How does a small helical protein hold on to a surface where greasy and charged side chains sit next to each other? The site we are looking at mixes isoleucines and aromatic rings with lysine, arginine and acidic residues, so a binder has to cover the former while accommodating the latter. The target is an anaerobic benzoate catabolism transcriptional regulator from Clostridia, possibly just one domain of it.

The target sequence: MEYFEILGIIVCEMRKEKKMSRKTLAMETGYSSTQIGRLERGKIKNPAYKMIAEIENVLDINMRSEIENFANKSDDKIAGIYKN

Our starting minibinder, 66 residues long: SQFEEKKAKLRRTIRSTRSKISMVERMIRNGNDTAEMRQALLNLKIKLQLAKMKLEQVLEAEAAAQ

Folding the sequences together gives this model.
């Protein structure tokens, strides 16, 4: 798993958490819905720093913090698997 | 040193996370292929990549301090 794939996962998850459509995120950031979709699916191997910064601004997130939050949930997920 | 402690912790995290990924992948192959299991695998893979990136940063900081 590459870092750009992680970026796409986090963008998709945070957009959905904010109940924002891909079209709305595209409009707010100035990118196309197609470009946002490609980013989320990990099809943009080297996303521009500006693209990520605009997405962070629109979603009101810190990408680094959200990646760490997502990673830290792994222990809770594993504990849930072992409940039975 | 402080670098050695950070490296050791990150290497333990990488080993432990790889082991957990292997376990979850085996469970999925053996028929426990659920949304919850797939989510756990995704979280673990992200944790692994983050730990690898942190280790690389520590190694770079150590080299710059040498």
């Amino acid at each position: 798993m590459e870092y750009f794939e992680i970026l796409g996962i986090i963008v998709c998850e945070m957009r959905k958490e904010k109940k924002m459509s891909r079209k709305t995120l595209a409009m707010e950031t100035g990118y196309s819905s197609t470009q946002i979709g490609r980013l989320e699916r990990g099809k943009i191997k080297n996303p521009a720093y500006k693209m990520i910064a605009e997405i962070e601004n629109v979603l009101d997130i810190n990408m680094r913090s959200e990646i760490e939050n997502f990673a830290n949930k792994s222990d809770d997920k594993i504990a849930g698997i072992y409940k039975n | 040193s402080q670098f050695e402690e950070k490296k050791a912790k990150l290497r333990r995290t990488i080993r432990s996370t790889r082991s957990k990924i292997s376990m979850v992948e085996r469970m999925i192959r053996n028929g426990n292929d659920t949304a919850e299991m797939r989510q756990a695998l995704l979280n673990l893979k992200i944790k692994l990549q983050l730990a690898k990136m942190k280790l690389e940063q520590v190694l770079e900081a150590e080299a710059a301090a040498q």

All the structures and binding outcomes here come from computational prediction, with no assay behind them. Each candidate is built on, and compared with, the best design so far, which we call the template. Substitutions are always in the binder, whose second helix supplies most of the starting interface.

## Candidate 1: L42Y

We begin in that helix, where L42 rests against the target's I9 and F70, and put in tyrosine. Computed binding goes down sharply. The complex cannot be modelled reliably, so we can only infer that a rigid, bulky ring fits poorly here.

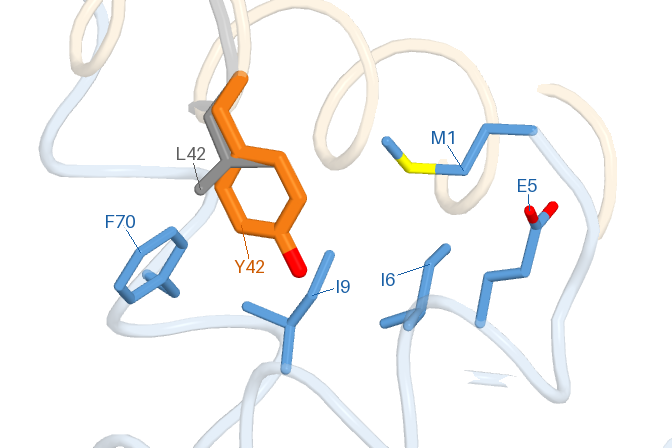
L42Y, laid onto the template's pose near target I6, I9 and F70, with the old side chain gray, the new one orange and target residues blue. Each close-up shows one of several predicted models, with close polar atoms joined by dashes; the description keeps to bonds found in a majority of the models.

## Candidate 2: L42R

Now the same leucine, beside target I9 and F70, becomes arginine. Predicted binding is essentially unchanged. However, the binder adopts a different pose, with R42 forming a salt bridge to target E17, so this does not show that the original site accepts a charge. We keep leucine.

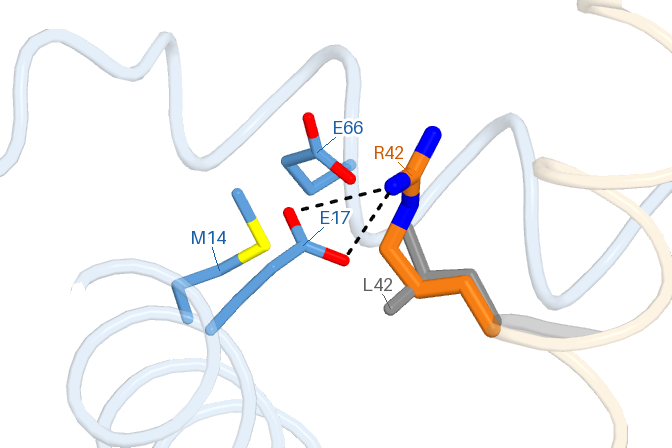
L42R near target M14, E17 and E66, with the old binder laid onto the new pose.

## Candidate 3: L50H

Further along the helix, L50 lies against target I67 and E68. With histidine there, the candidate is expected to be a much weaker binder. No dependable pose emerges; a polar ring is probably a poor replacement for leucine against I67.

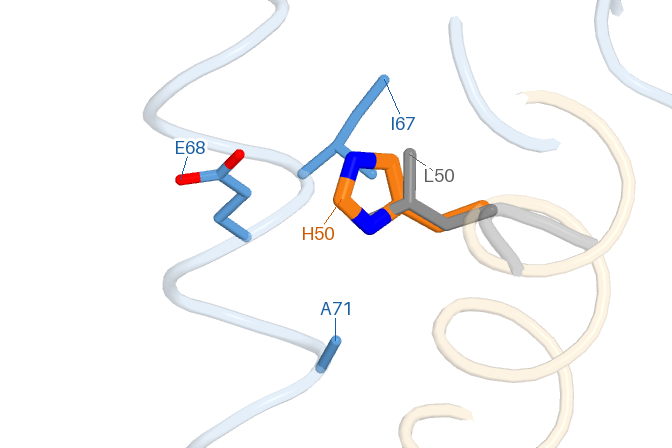
L50H beside target I67, E68 and A71.

## Candidate 4: M27K

In the first helix, M27 touches target I81, and it changes to lysine. Predicted binding stays about level. K27 still touches I81, presumably through its hydrocarbon stem, while binder K20 trades its salt bridge with target D75 for contact with I78. Methionine stays.

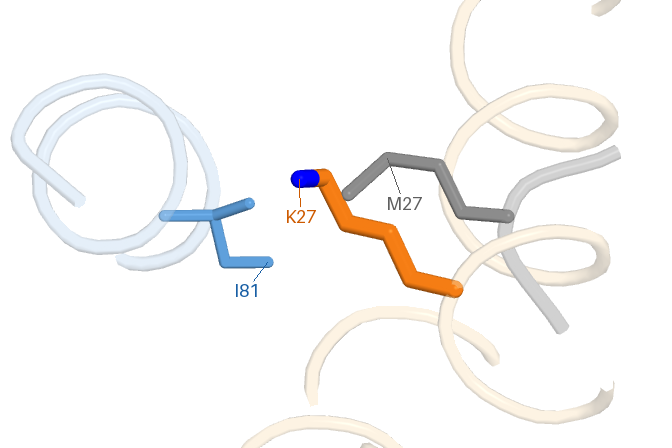
M27K next to target I81.

## Candidate 5: I46V

I46 sits in the middle of the binding face, against target I6, I9 and F70. Valine is shorter by one carbon. This substitution is expected to enhance affinity greatly, and it gives us a new template.

V46 keeps I6 and F70 but lets go of I9. Elsewhere, binder K20 moves from target D75 to I78, and Q39 leaves target K77. The contacts alone do not explain the gain. Possibly isoleucine is a little too large, and valine lets the helix settle.

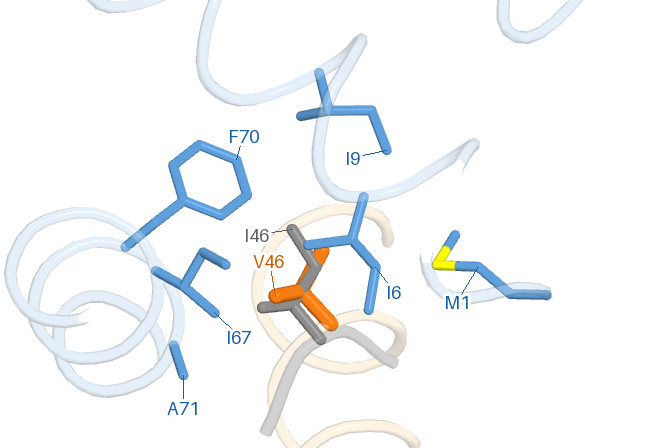
I46V among target I6, I9, I67, F70 and A71.

## Candidate 6: A40L

The methyl group of A40 touches target K77, and we extend it to leucine. Computed binding goes up, so L40 joins V46 in the template. Leucine reaches target S74 and I78 as well as K77, and binder N43 now hydrogen-bonds to K77. It likely covers nonpolar surface that alanine cannot reach.

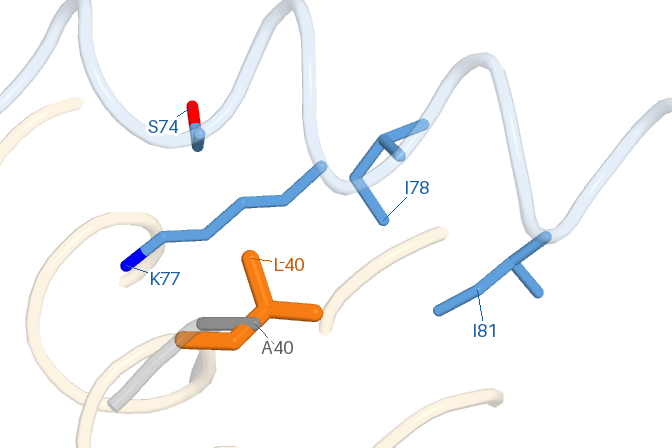
A40L with target S74, K77, I78 and I81.

## Candidate 7: L50R

We return to L50, against target I67 and E68, this time with arginine. Predicted binding is greatly reduced, and the binder's placement becomes uncertain. Arginine could in principle pair with E68, but together with histidine it suggests that nonpolar contact with I67 matters more.

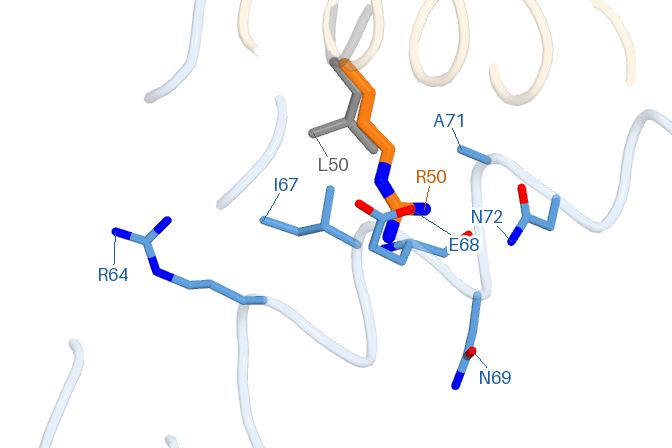
L50R, laid onto the template's pose near target R64, I67, E68 and A71.

## Candidate 8: M23L, N43M, V46L, K54A

Here M23 starts out against target Y82, and V46 against I6 and F70. N43 touches F70 and S74 and hydrogen-bonds to K77 and the F70 backbone, while K54 forms a salt bridge with E68. Replacing all four is expected to reduce affinity substantially.

L23 retains Y82, M43 lies along F70, K73, S74 and K77 without the hydrogen bonds, L46 adds I67 and A71, and A54 has no lasting contact. Lost polar bonds or crowding at 46 could be responsible, but we cannot separate them.

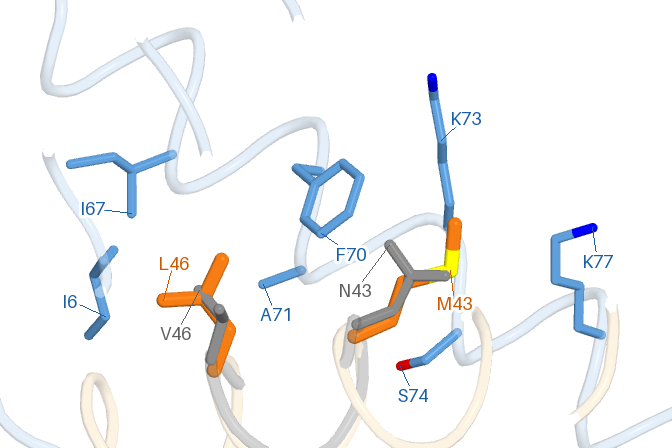
N43M and V46L with target I6, I67, F70, K73, S74 and K77.

## Candidate 9: V46A

What happens if V46, against target I6 and F70, shrinks to alanine? Computed binding goes down steeply. A46 still touches both and adds A71; binder Q49 gains target Y3, and N43 stops resting against F70. Alanine probably leaves the space underfilled, which would put valine near the preferred size.

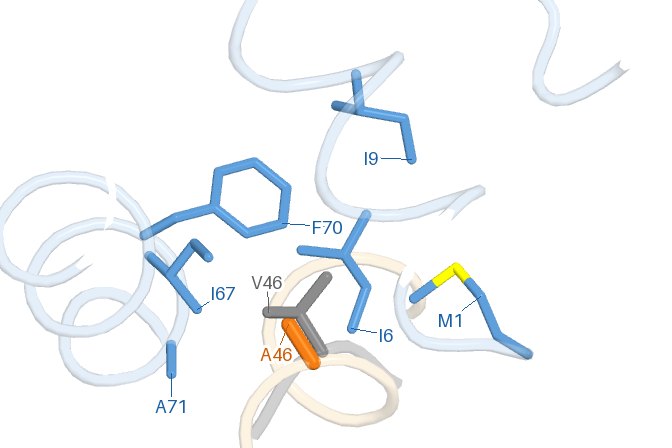
A close-up of V46A among target I6, I9, F70 and A71.

## Candidate 10: K20R, L40K, L42M, N43H

In the template, K20 touches target I78, L40 covers S74, K77 and I78, and L42 meets I9 and F70. N43 has its hydrogen bonds to K77 and the F70 backbone. With all four substituted, we expect a weaker binder.

R20 forms a salt bridge with D75, and both R20 and K40 hydrogen-bond to the S74 backbone. M42 keeps leucine's partners, and H43 keeps the backbone bond. But positions 40 and 43 both lose K77, and binder L44 loses I78. Those losses may outweigh the new bonds, though no single substitution can be blamed.

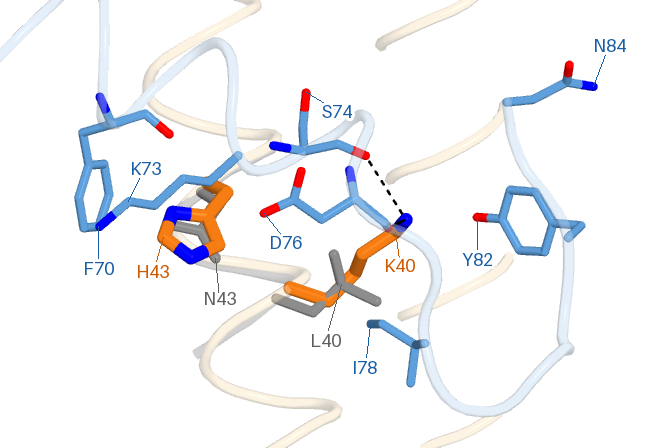
N43H and L40K near target F70, K73, S74 and I78.

## Candidate 11: K20N

K20, in the first helix against target I78, now becomes asparagine. Predicted binding is effectively unchanged. N20 keeps I78 and adds a hydrogen bond to Y82, which may simply replace a bond to water. The template keeps lysine.

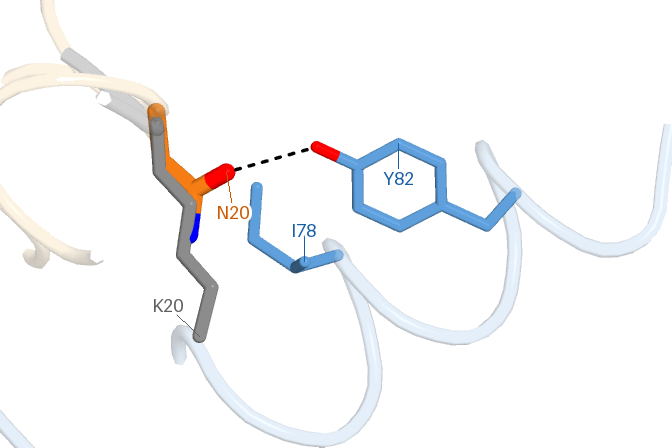
K20N beside target I78 and Y82.

## Candidate 12: Q49E

Q49 touches target I6, and glutamate offers a similar shape with a negative charge. Computed binding holds roughly steady. E49 touches M1 as well as I6, and its charge can probably stay in solvent. We leave glutamine in place.

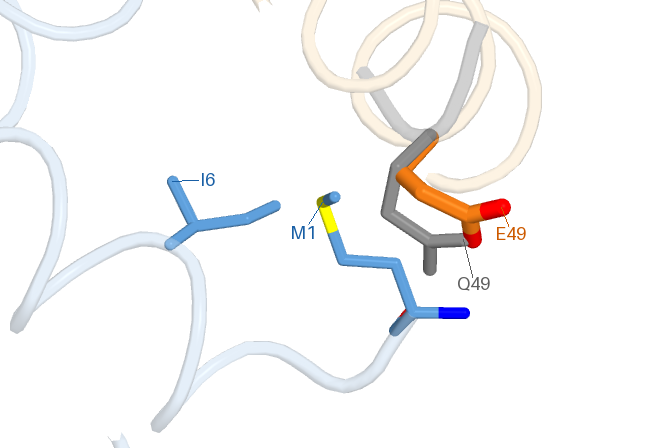
Q49E next to target M1 and I6.

## Candidate 13: Q39I, L42E, N43Q, V46M

These positions all contact target F70. In addition, Q39 hydrogen-bonds to E13, L42 touches I9, N43 meets S74 and K77, and V46 touches I6. Predicted binding is severely reduced, with no trustworthy model of the complex. A charge at 42 and a longer chain at 46 are plausible causes, though neither is isolated here.

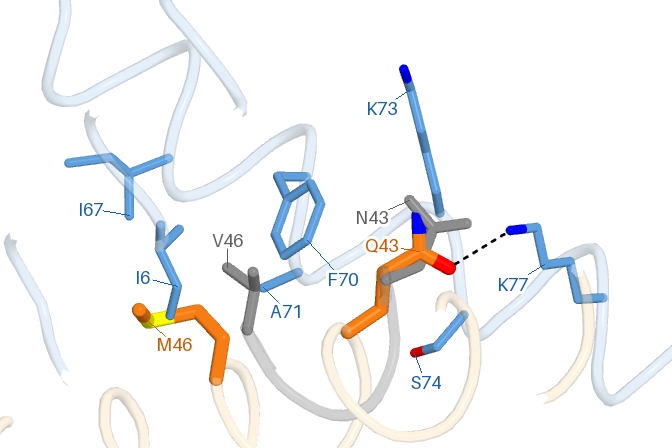
N43Q and V46M with target I6, I67, F70, S74 and K77.

## Candidate 14: L40Y

L40 covers target S74, K77 and I78, and we enlarge it to tyrosine. This is expected to reduce affinity by a wide margin. Y40 keeps S74 and I78 and reaches Y82, but leaves K77. Binder N43 also loses its hydrogen bond to K77, and L44 its contact with I78. The ring seems to gain reach by disturbing its neighbours.

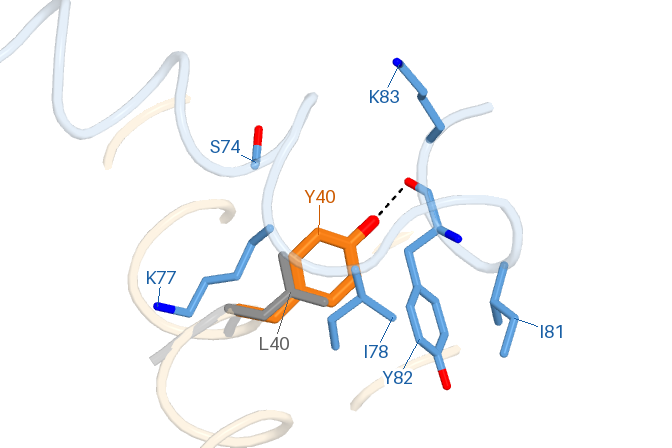
L40Y among target S74, K77, I78 and Y82.

## Candidate 15: K20R, L42I, N43K, L50F

These substitutions span the interface: K20 at target I78, L42 at I9 and F70, N43 at F70, S74 and K77, and L50 at I67 and E68. The result is expected to be a far weaker binder, and its pose is unresolved. K43 might be repelled by target K73 and K77, or F50 might be too bulky; we cannot tell.

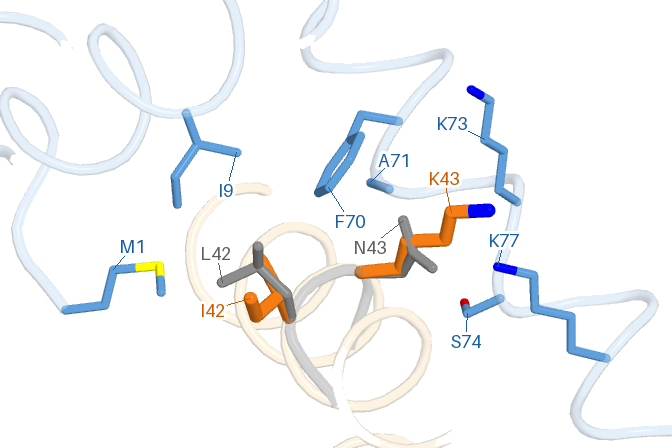
N43K and L42I, laid onto the template's pose near target I9, F70, K73 and K77.

## Candidate 16: K20N, N43E, K54Q, Q57E

Before substitution, K20 touches target I78, N43 hydrogen-bonds to K77 and the F70 backbone, K54 pairs with E68, and Q57 has no persistent partner. Predicted binding is improved, and all four substitutions pass into the template.

E43 gives up the backbone bond but lies along F70, K73 and K77, forming a salt bridge with K77. E57 forms another with R64, which binder L50 now touches too. Q54 only grazes R64 and E68, and N20 again bonds to Y82. Since K20N alone makes little difference, matching acids to the target's basic residues is a reasonable explanation, but the credit belongs to the group.

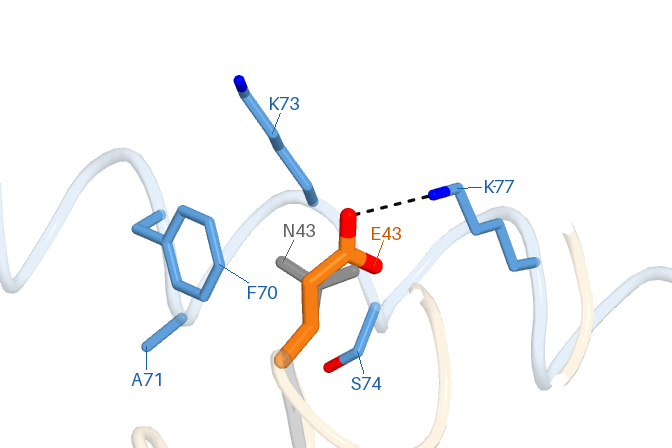
N43E with target F70, K73, S74 and K77.

## Candidate 17: E43L

E43 lies against target F70 and K73 and pairs with K77. We replace it with leucine, and computed binding goes down. L43 touches all those residues, plus S74, but cannot form the salt bridge. This suggests that the charge itself contributes, and we keep glutamate.

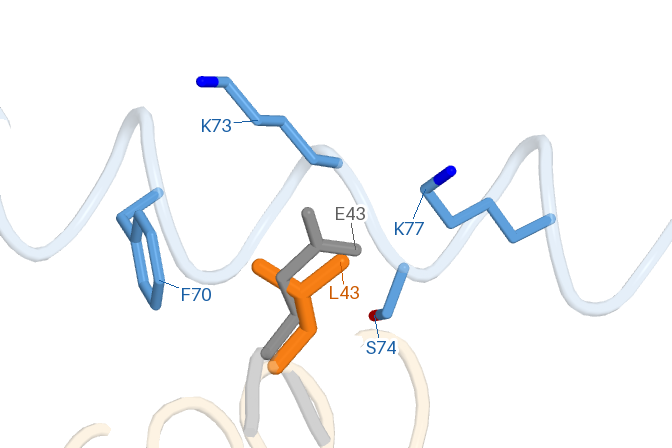
E43L beside target F70, K73, S74 and K77.

## What the target wants

The best design overall is candidate 16, carrying K20N, A40L, N43E, I46V, K54Q and Q57E. Its interface is modelled with confidence, and it is expected to be a much stronger binder than the starting design.

Its sequence: SQFEEKKAKLRRTIRSTRSNISMVERMIRNGNDTAEMRQLLLELKVKLQLAKMQLEEVLEAEAAAQ

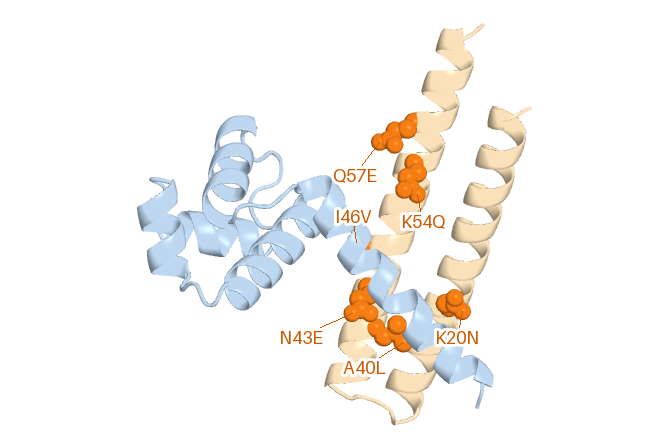
The whole final complex, with the target pale blue, the binder pale orange and side chains that differ from the start as orange spheres.

The predictions favor a helical face of carefully sized aliphatic side chains. At binder position 46, against target I6 and F70, they prefer valine to isoleucine or alanine. They favor leucine at 40, over S74, K77 and I78, and retaining leucine at 42, against I9 and F70, and at 50, against I67.

Beside that core, they favor glutamate at 43, facing target K77. Glutamate at 57, facing R64, fits the same pattern, although it is never tested alone. Binder positions 20, 27 and 49 appear tolerant of the substitutions tried singly. M23, L44, K45, K47 and M53 also contact the target, but their individual importance remains unknown.

The predictions argue against tyrosine at 40 or 42, histidine or arginine at 50, and giving up the acid at 43 for leucine. On this surface, they reward a close fit and a well-placed charge more than simply touching more of the target.